The target is a protein tyrosine phosphatase from Bacteroidota.

Target sequence: MIKVMFVCLGNICRSPLAEAVLAQRIAEMGFSAEIRVESCGTAAYHIGESPDPRTIAVAEKYNVPINHHAQQLKSSDFVTSDYLIVMDDSNADNAVKIKPKDAIALVYKLRDFDTEDEGSDVADPWFGDTDGFDECYHTVNRCSSEFLHFLVKKHNLVSA

Starting minibinder sequence: SKKEQIDELAESFEKALEKLIDAIKENLEKVGGELPEDDKNYFMEKGKSLIKQESTKLKKILNQ

Co-folded model of the target and the binder:
């Protein structure tokens, strides 16, 4: 079982959307038995909260099921996950601070898989308007497709 | 360079953000409120993210 953990700051905008989009793609491609997806935040501020209403709205707009309650990244997540996928450089810096020395989880930025703007941050849409959440969805969707392709190739996955 | 000036301005905005949040915390405490350190740190990170996003947009405009 391949375990993927998406990480952002608050776990109410970017990472819950990425979790939902990738989970949908996994199900569509028939890899639900091989890949599990979760998300968390580097901060505790929103623990227990549902996603931002604007995140829920953009997920509904694109027919992506979303059901999530915010949680905080723990050091043990580096042991139980195969991949941690962060949204921006700040997420990466904060995640590294709690990574156990011998943990072998691979850490990437989501846009390391972006064909349009490789290696960029996924901007935090929280301060923006609905256009910012729409842009976030398209970036997440594009990158999740590429990341899933990467997982299939790297792990020699064959759909049932 | 203009890109270096944008970085200097971003650092100045980060310092201003910290002063603003500290002032909010102090004034909340005067009226019996509280801004826990973890909440302060959360909004500091949020504000720094916004400043970086705007700095990146300006730098991209300069490359056009």
């Amino acid at each position: 079982m391949i375990k993927v953990m998406f990480v952002c700051l608050g776990n109410i905008c970017r990472s819950p959307l990425a979790e939902a989009v990738l989970a949908q793609r996994i199900a569509e491609m028939g890899f639900s038995a091989e890949i599990r997806v979760e998300s968390c935040g580097t901060a505790a501020y929103h623990i227990g909260e549902s996603p931002d209403p604007r995140t829920i709205a953009v997920a509904e707009k694109y027919n992506v099921p979303i059901n999530h309650h915010a949680q905080q990244l723990k050091s043990s997540d580096f042991v139980t996950s195969d991949y941690l996928i962060v949204m921006d450089d700040s997420n990466a810096d904060n995640a590294v601070k709690i990574k156990p020395k011998d943990a072998i989880a691979l850490v990437y930025k989501l846009r390391d898989f972006d064909t349009e703007d490789e290696g960029s941050d996924v901007a935090d849409p929280w301060f923006g308007d609905t256009d910012g959440f729409d842009e976030c969805y398209h970036t997440v969707n594009r990158c999740s497709s590429e990341f899933l392709h990467f997982l299939v190739k790297k792990h020699n996955l064959v759909s049932a | 360079s203009k890109k270096e000036q944008i970085d200097e301005l971003a650092e100045s905005f980060e310092k201003a953000l910290e002063k603003l949040i500290d002032a909010i915390k102090e004034n909340l405490e005067k009226v019996g409120g509280e801004l826990p350190e973890d909440d302060k740190n959360y909004f500091m990170e949020k504000g720094k993210s916004l400043i970086k996003q705007e700095s990146t947009k300006l730098k991209k405009i300069l490359n056009q």

All structures and all effects on binding described here are computed predictions, with no measurements behind them.

What happens with F43V, in the binder's second helix, where F43 rests against the target's Y45? Predicted binding is reduced relative to the starting design, which is kept. The candidate cannot be placed reliably on the target. Valine is short and branched, so it probably cannot replace the contact between two aromatic rings.

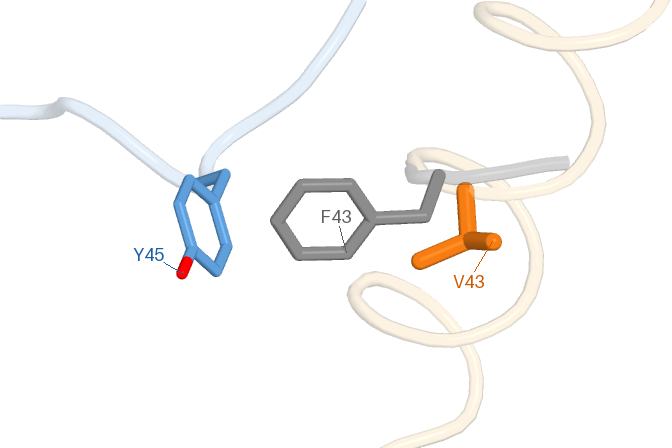
F43V beside the target's Y45, with the old side chain in gray, the new one in orange and the target in blue. Only one of the repeated predictions is pictured each time, with dashes for its possible hydrogen bonds; the text counts only contacts that most of the models share.

How does S49Y fare, at a second-helix serine that only grazes the target's D88 and D124? It reduces predicted binding, and no dependable model of the complex emerges. A tyrosine ring may need more room than this spot offers.

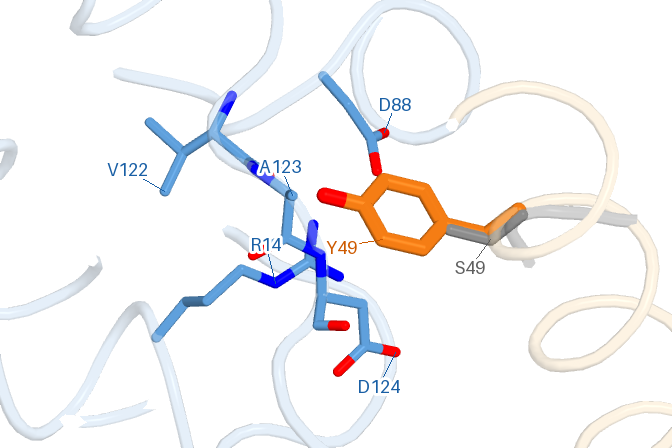
S49Y laid onto the earlier design's pose, with the target's R14, D88, V122, A123 and D124.

What does E45F do, given that the binder's E45, on the second helix, lies against the target's L9 and hydrogen-bonds to its S90? Predicted binding is reduced, and the binder's position becomes uncertain. Phenylalanine could in principle suit a leucine neighbor, but it has no group to bond with the serine, which may account for the loss.

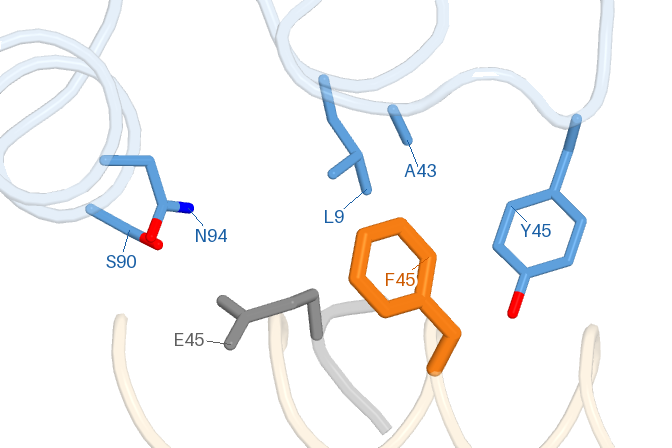
E45F with the target's L9, A43, Y45, S90 and N94.

What about F43Y, which adds a hydroxyl to the binder ring that meets the target's Y45? The result is reduced predicted binding, without a trustworthy bound structure. The hydroxyl may crowd the site or be buried without a partner. An aromatic ring alone does not seem to be enough here.

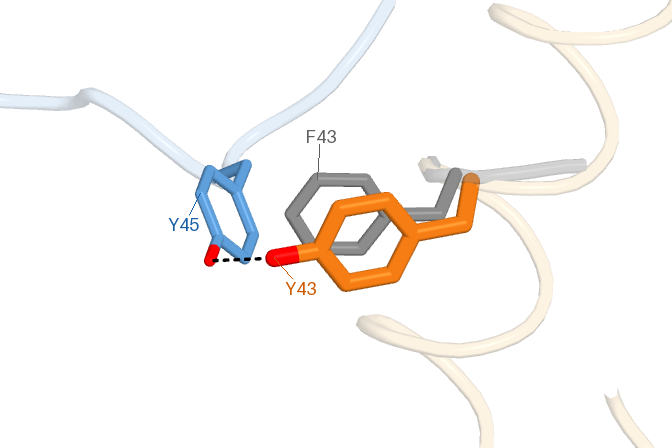
F43Y beside the target's Y45.

How does S49H affect the binder, where the serine sits just within reach of the target's D88 and D124? Histidine reduces predicted binding and leaves the arrangement of the complex unresolved. It can form hydrogen bonds, as serine can, but its ring is much larger, so crowding is a plausible cause.

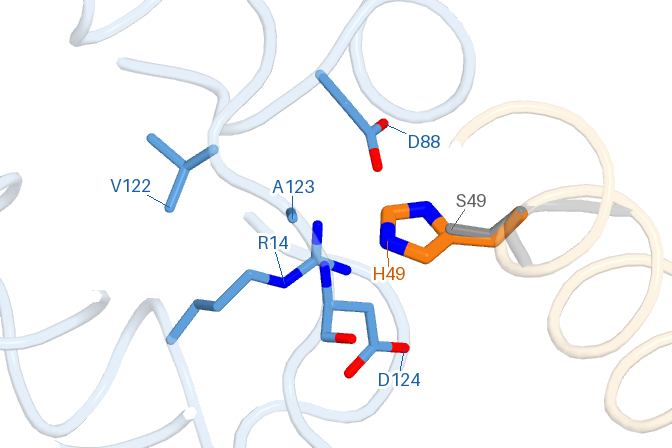
S49H laid onto the earlier design's pose, with the target's R14, D88, V122, A123 and D124.

And S49E, which puts an acid in place of that same serine beside the target's D88 and D124? Predicted binding is reduced, with no reliable placement of the binder. Repulsion from the aspartates could contribute, though what all three replacements share is that they are bigger than serine. The starting design remains the best design so far.

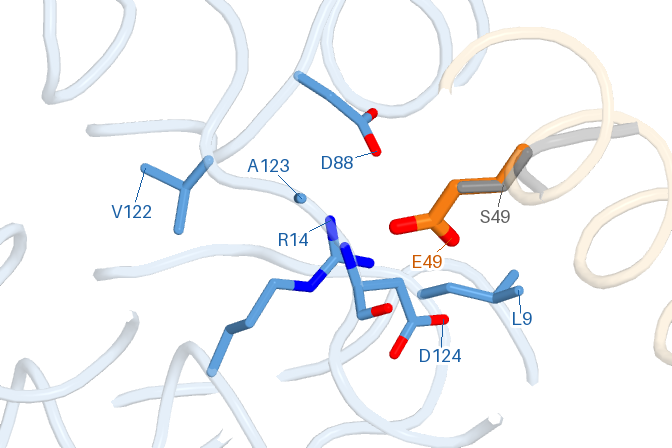
S49E laid onto the earlier design's pose, with the target's L9, R14, D88, V122, A123 and D124.

What follows from E34K, a charge reversal at a binder loop residue that has no lasting contact with the target? Predicted binding is greatly improved. K34 makes no lasting contact either, but new contacts appear on the binder's first helix: A16 meets the target's F127, and K19 lies along the target's W126 while coming near its R54, which is also positive.

The effect seems to be indirect. The new charge might alter how the loop positions the helices, or make the binder a better electrostatic match for an acidic target, and the contacts do not settle which. This candidate becomes the best design so far, and E34K is carried forward.

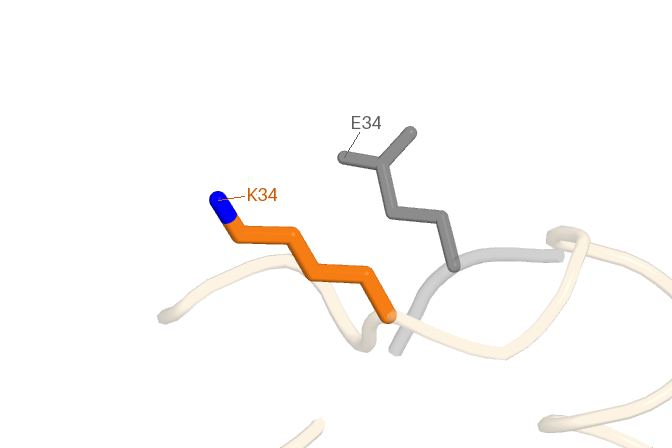
E34K, with no target residue close enough to be drawn.

Does K2I matter, at the start of the binder's first helix, where the lysine has no regular partner on the target? It greatly reduces predicted binding, and the complex can no longer be modelled with confidence. The contacts do not explain this. One possibility is that a hydrophobic residue at the helix end disturbs the binder's own fold.

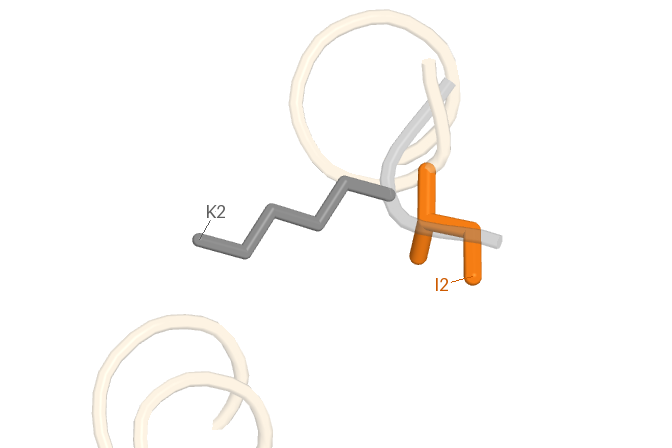
K2I laid onto the earlier design's pose, with no target residue close enough to be drawn.

What is the effect of Y42N, when the binder's Y42, on the second helix, nestles among the target's L9, A43, Y45 and H46 and hydrogen-bonds to that histidine? Predicted binding is sharply reduced, and the candidate has no well-defined place on the target. Asparagine is polar too, but it probably lacks the reach to make the same bond and the surface to fill the space.

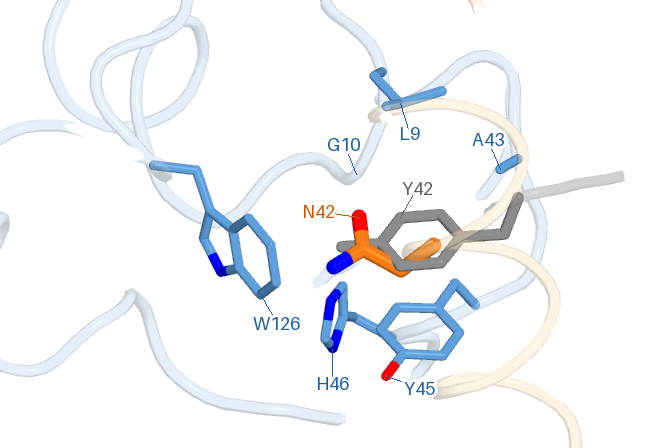
Y42N with the target's L9, G10, A43, Y45, H46 and W126.

What if the change is Y42F, which keeps the binder's ring and removes the hydroxyl that can bond to the target's H46? Here too predicted binding is greatly reduced, with no dependable bound structure. Since only the hydroxyl differs, the result suggests that the hydrogen bond is an important part of what this tyrosine provides.

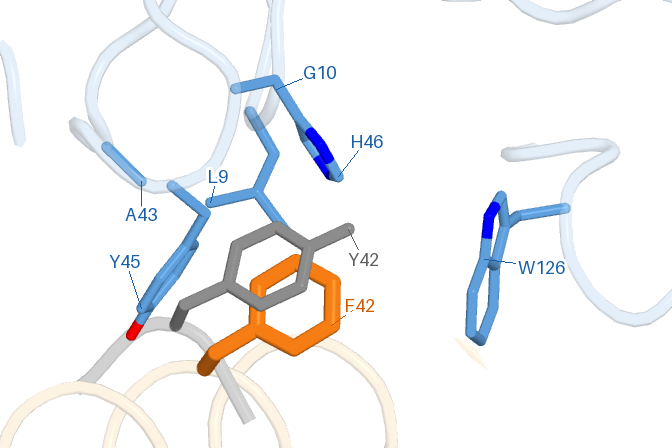
Y42F with the target's L9, G10, A43, Y45, H46 and W126.

How does the binder respond to D39F, early in its second helix, where the aspartate leans on the target's Y45? The change strongly reduces predicted binding. F39 only brushes that tyrosine, while the binder's P36 and D38 come into contact with it, and D38 hydrogen-bonds to its backbone. The binder's A16 and K19 lose their contacts with the target's F127 and W126, respectively. The larger side chain appears to shift the binder at the expense of the first helix.

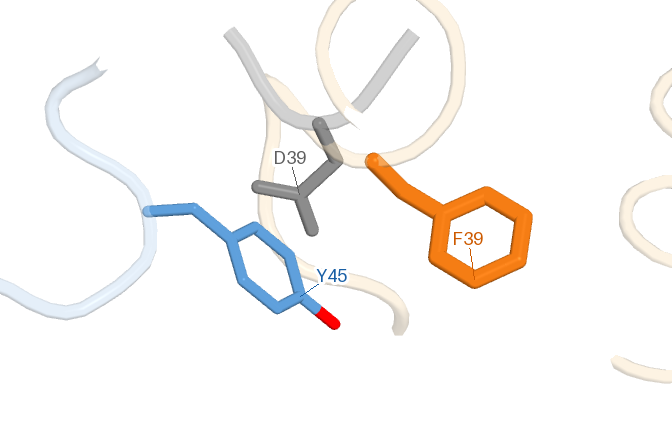
D39F beside the target's Y45.

What comes of F43I, which swaps the binder's ring against the target's Y45 for a branched aliphatic chain? Predicted binding is greatly reduced, and where the binder sits is unclear. With valine, tyrosine and isoleucine all faring worse, the position seems to favor the flat, wholly nonpolar ring of phenylalanine.

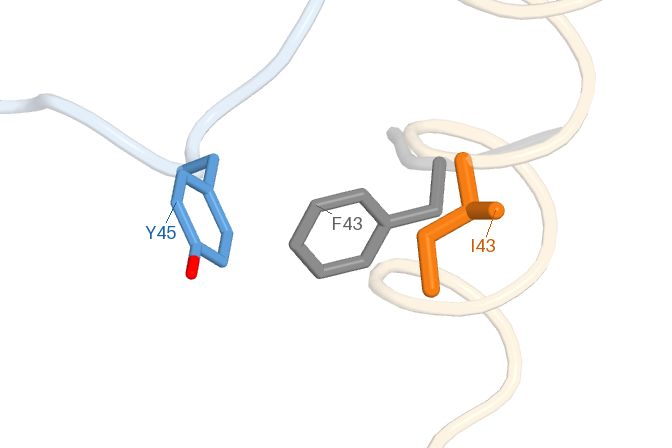
F43I beside the target's Y45.

What does A23Y bring, at a first-helix alanine that touches the target's W126? Predicted binding is essentially unchanged. Y23 keeps that contact and also reaches the target's Y45, resting against it and forming a hydrogen bond, while the binder's L20 settles against the target's F127. The cost of ordering and partly burying a large side chain may offset these gains. The change is not carried forward.

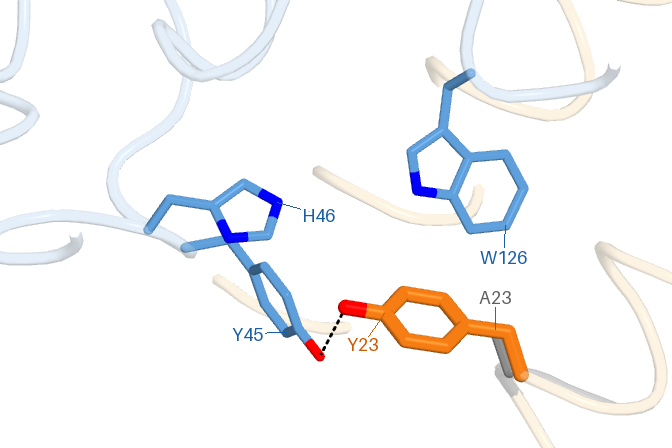
A23Y with the target's Y45, H46 and W126.

How does A16D turn out, where the first-helix alanine sits against the target's F127? There is a large reduction in predicted binding. D16 holds no consistent contact with the target, and the binder's K19 moves away from the target's W126, F127 and R54. A carboxylate prefers water to the face of a nonpolar ring, which probably loosens this stretch of the helix from the target.

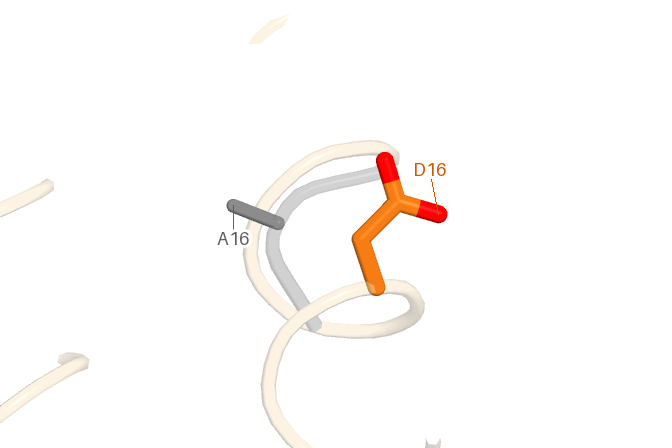
A16D with the old binder laid onto the new pose, and no target residue close enough to be drawn.

What about N27R, farther along the first helix, where the asparagine touches the target's Y45 and hydrogen-bonds to it? Predicted binding is improved. R27 stays against the tyrosine, although the hydrogen bond is gone. Arginine's long chain and flat, positive tip often pair well with aromatic rings, and that or the added charge may outweigh the lost bond. The best design so far now carries E34K and N27R.

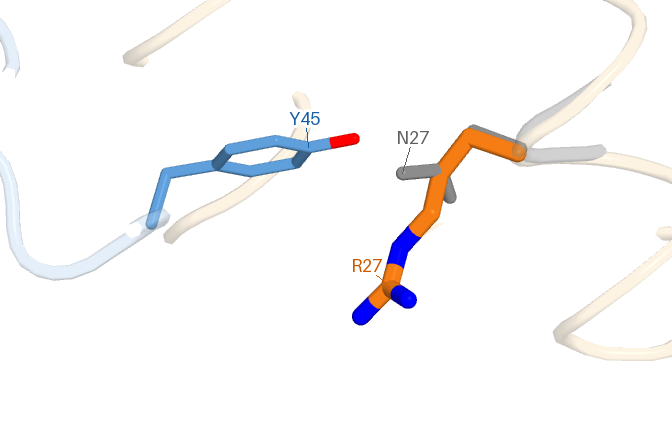
N27R beside the target's Y45.

What happens with L50E, at a second-helix leucine in contact with the target's F127? The candidate shows greatly reduced predicted binding. E50 still lies against the ring, so the difference is probably one of chemistry. Leucine is readily buried there, whereas glutamate must give up water and gets no opposite charge from phenylalanine in return.

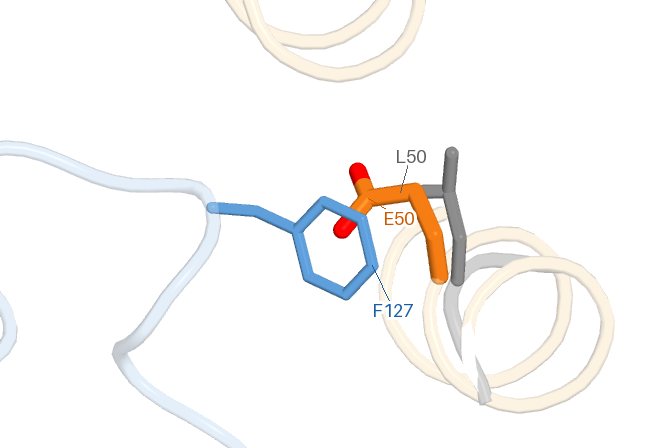
L50E beside the target's F127.

How does L20P fare, within the first helix, where the leucine only skims the target's W126 and F127? It reduces predicted binding. P20 makes fuller contact with both rings, and the binder's S49 now meets the target's F127, so the contacts alone do not account for the result. Proline lacks the backbone hydrogen that a helix uses for bonding, and strain in the helix is a likely cost.

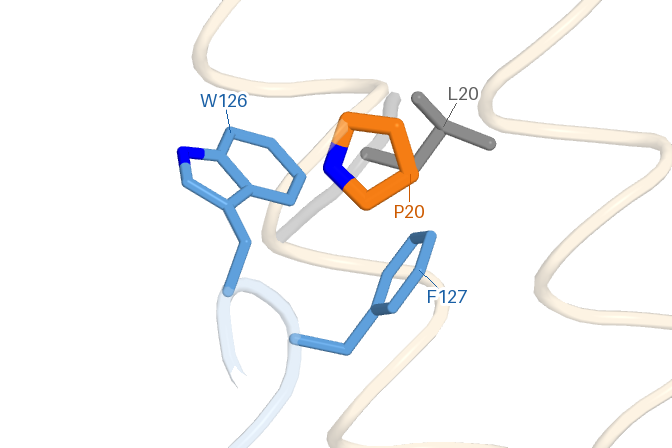
L20P with the target's W126 and F127.

What is the effect of A16V, which enlarges the binder's alanine against the target's F127 while keeping it nonpolar? Predicted binding is reduced. V16 still touches the ring, but the binder's K19 gives up lying against the target's W126 and F127 and instead hydrogen-bonds to the target backbone at F127 and G128. The salt bridge from the binder's K60 to the target's D117 is also lost. Together with A16D, this suggests a close fit that suits alanine, which is smaller than either replacement and more at home in a helix.

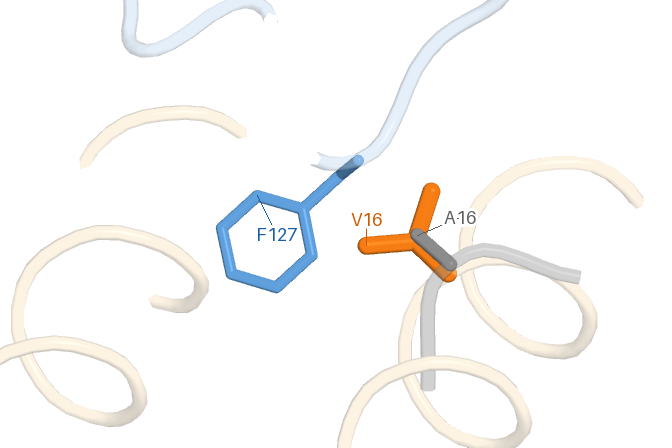
A16V beside the target's F127.

The best design overall carries E34K and N27R. Its predicted binding is greatly improved over the starting design, and its interface is modelled with confidence.

Final sequence: SKKEQIDELAESFEKALEKLIDAIKERLEKVGGKLPEDDKNYFMEKGKSLIKQESTKLKKILNQ

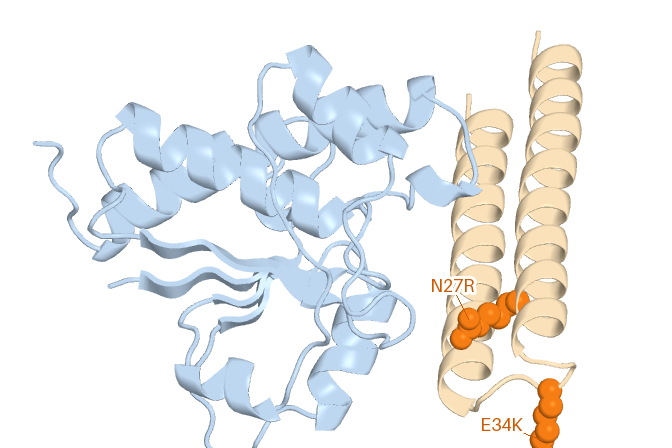
The whole final complex, with the target in pale blue, the binder in pale orange and the side chains from E34K and N27R as orange spheres.

The predictions favor a binder that brings both helices against the target's aromatic loop residues Y45, W126 and F127. Around the target's Y45 and H46, they favor tyrosine with its hydroxyl at binder position 42, phenylalanine at 43, aspartate over phenylalanine at 39 and arginine over asparagine at 27. Against the target's F127, they favor a small alanine at 16 and a nonpolar leucine at 50, while position 23, by the target's W126, accepts alanine or tyrosine. Glutamate is preferred to phenylalanine at binder position 45, where it bonds to the target's S90 and N94 in the final model. Lysine is strongly preferred to glutamate at 34, despite having no lasting target contact.

The modelled interface also includes binder residues that no candidate tests. K19 and K46 lie against the target's W126 and F127, and Q53 bonds to the backbone of the target's D124. The binder's lysines pair with the target's acids: K46 with D124, K52 with D89 and D121, and K60 with D117.

In the binder, the predictions argue against acids facing the target's F127, larger side chains at 16 or 49, proline at 20 and isoleucine in place of K2. They also show that added contacts need not improve predicted binding, and that positions away from the interface can matter as much as those within it.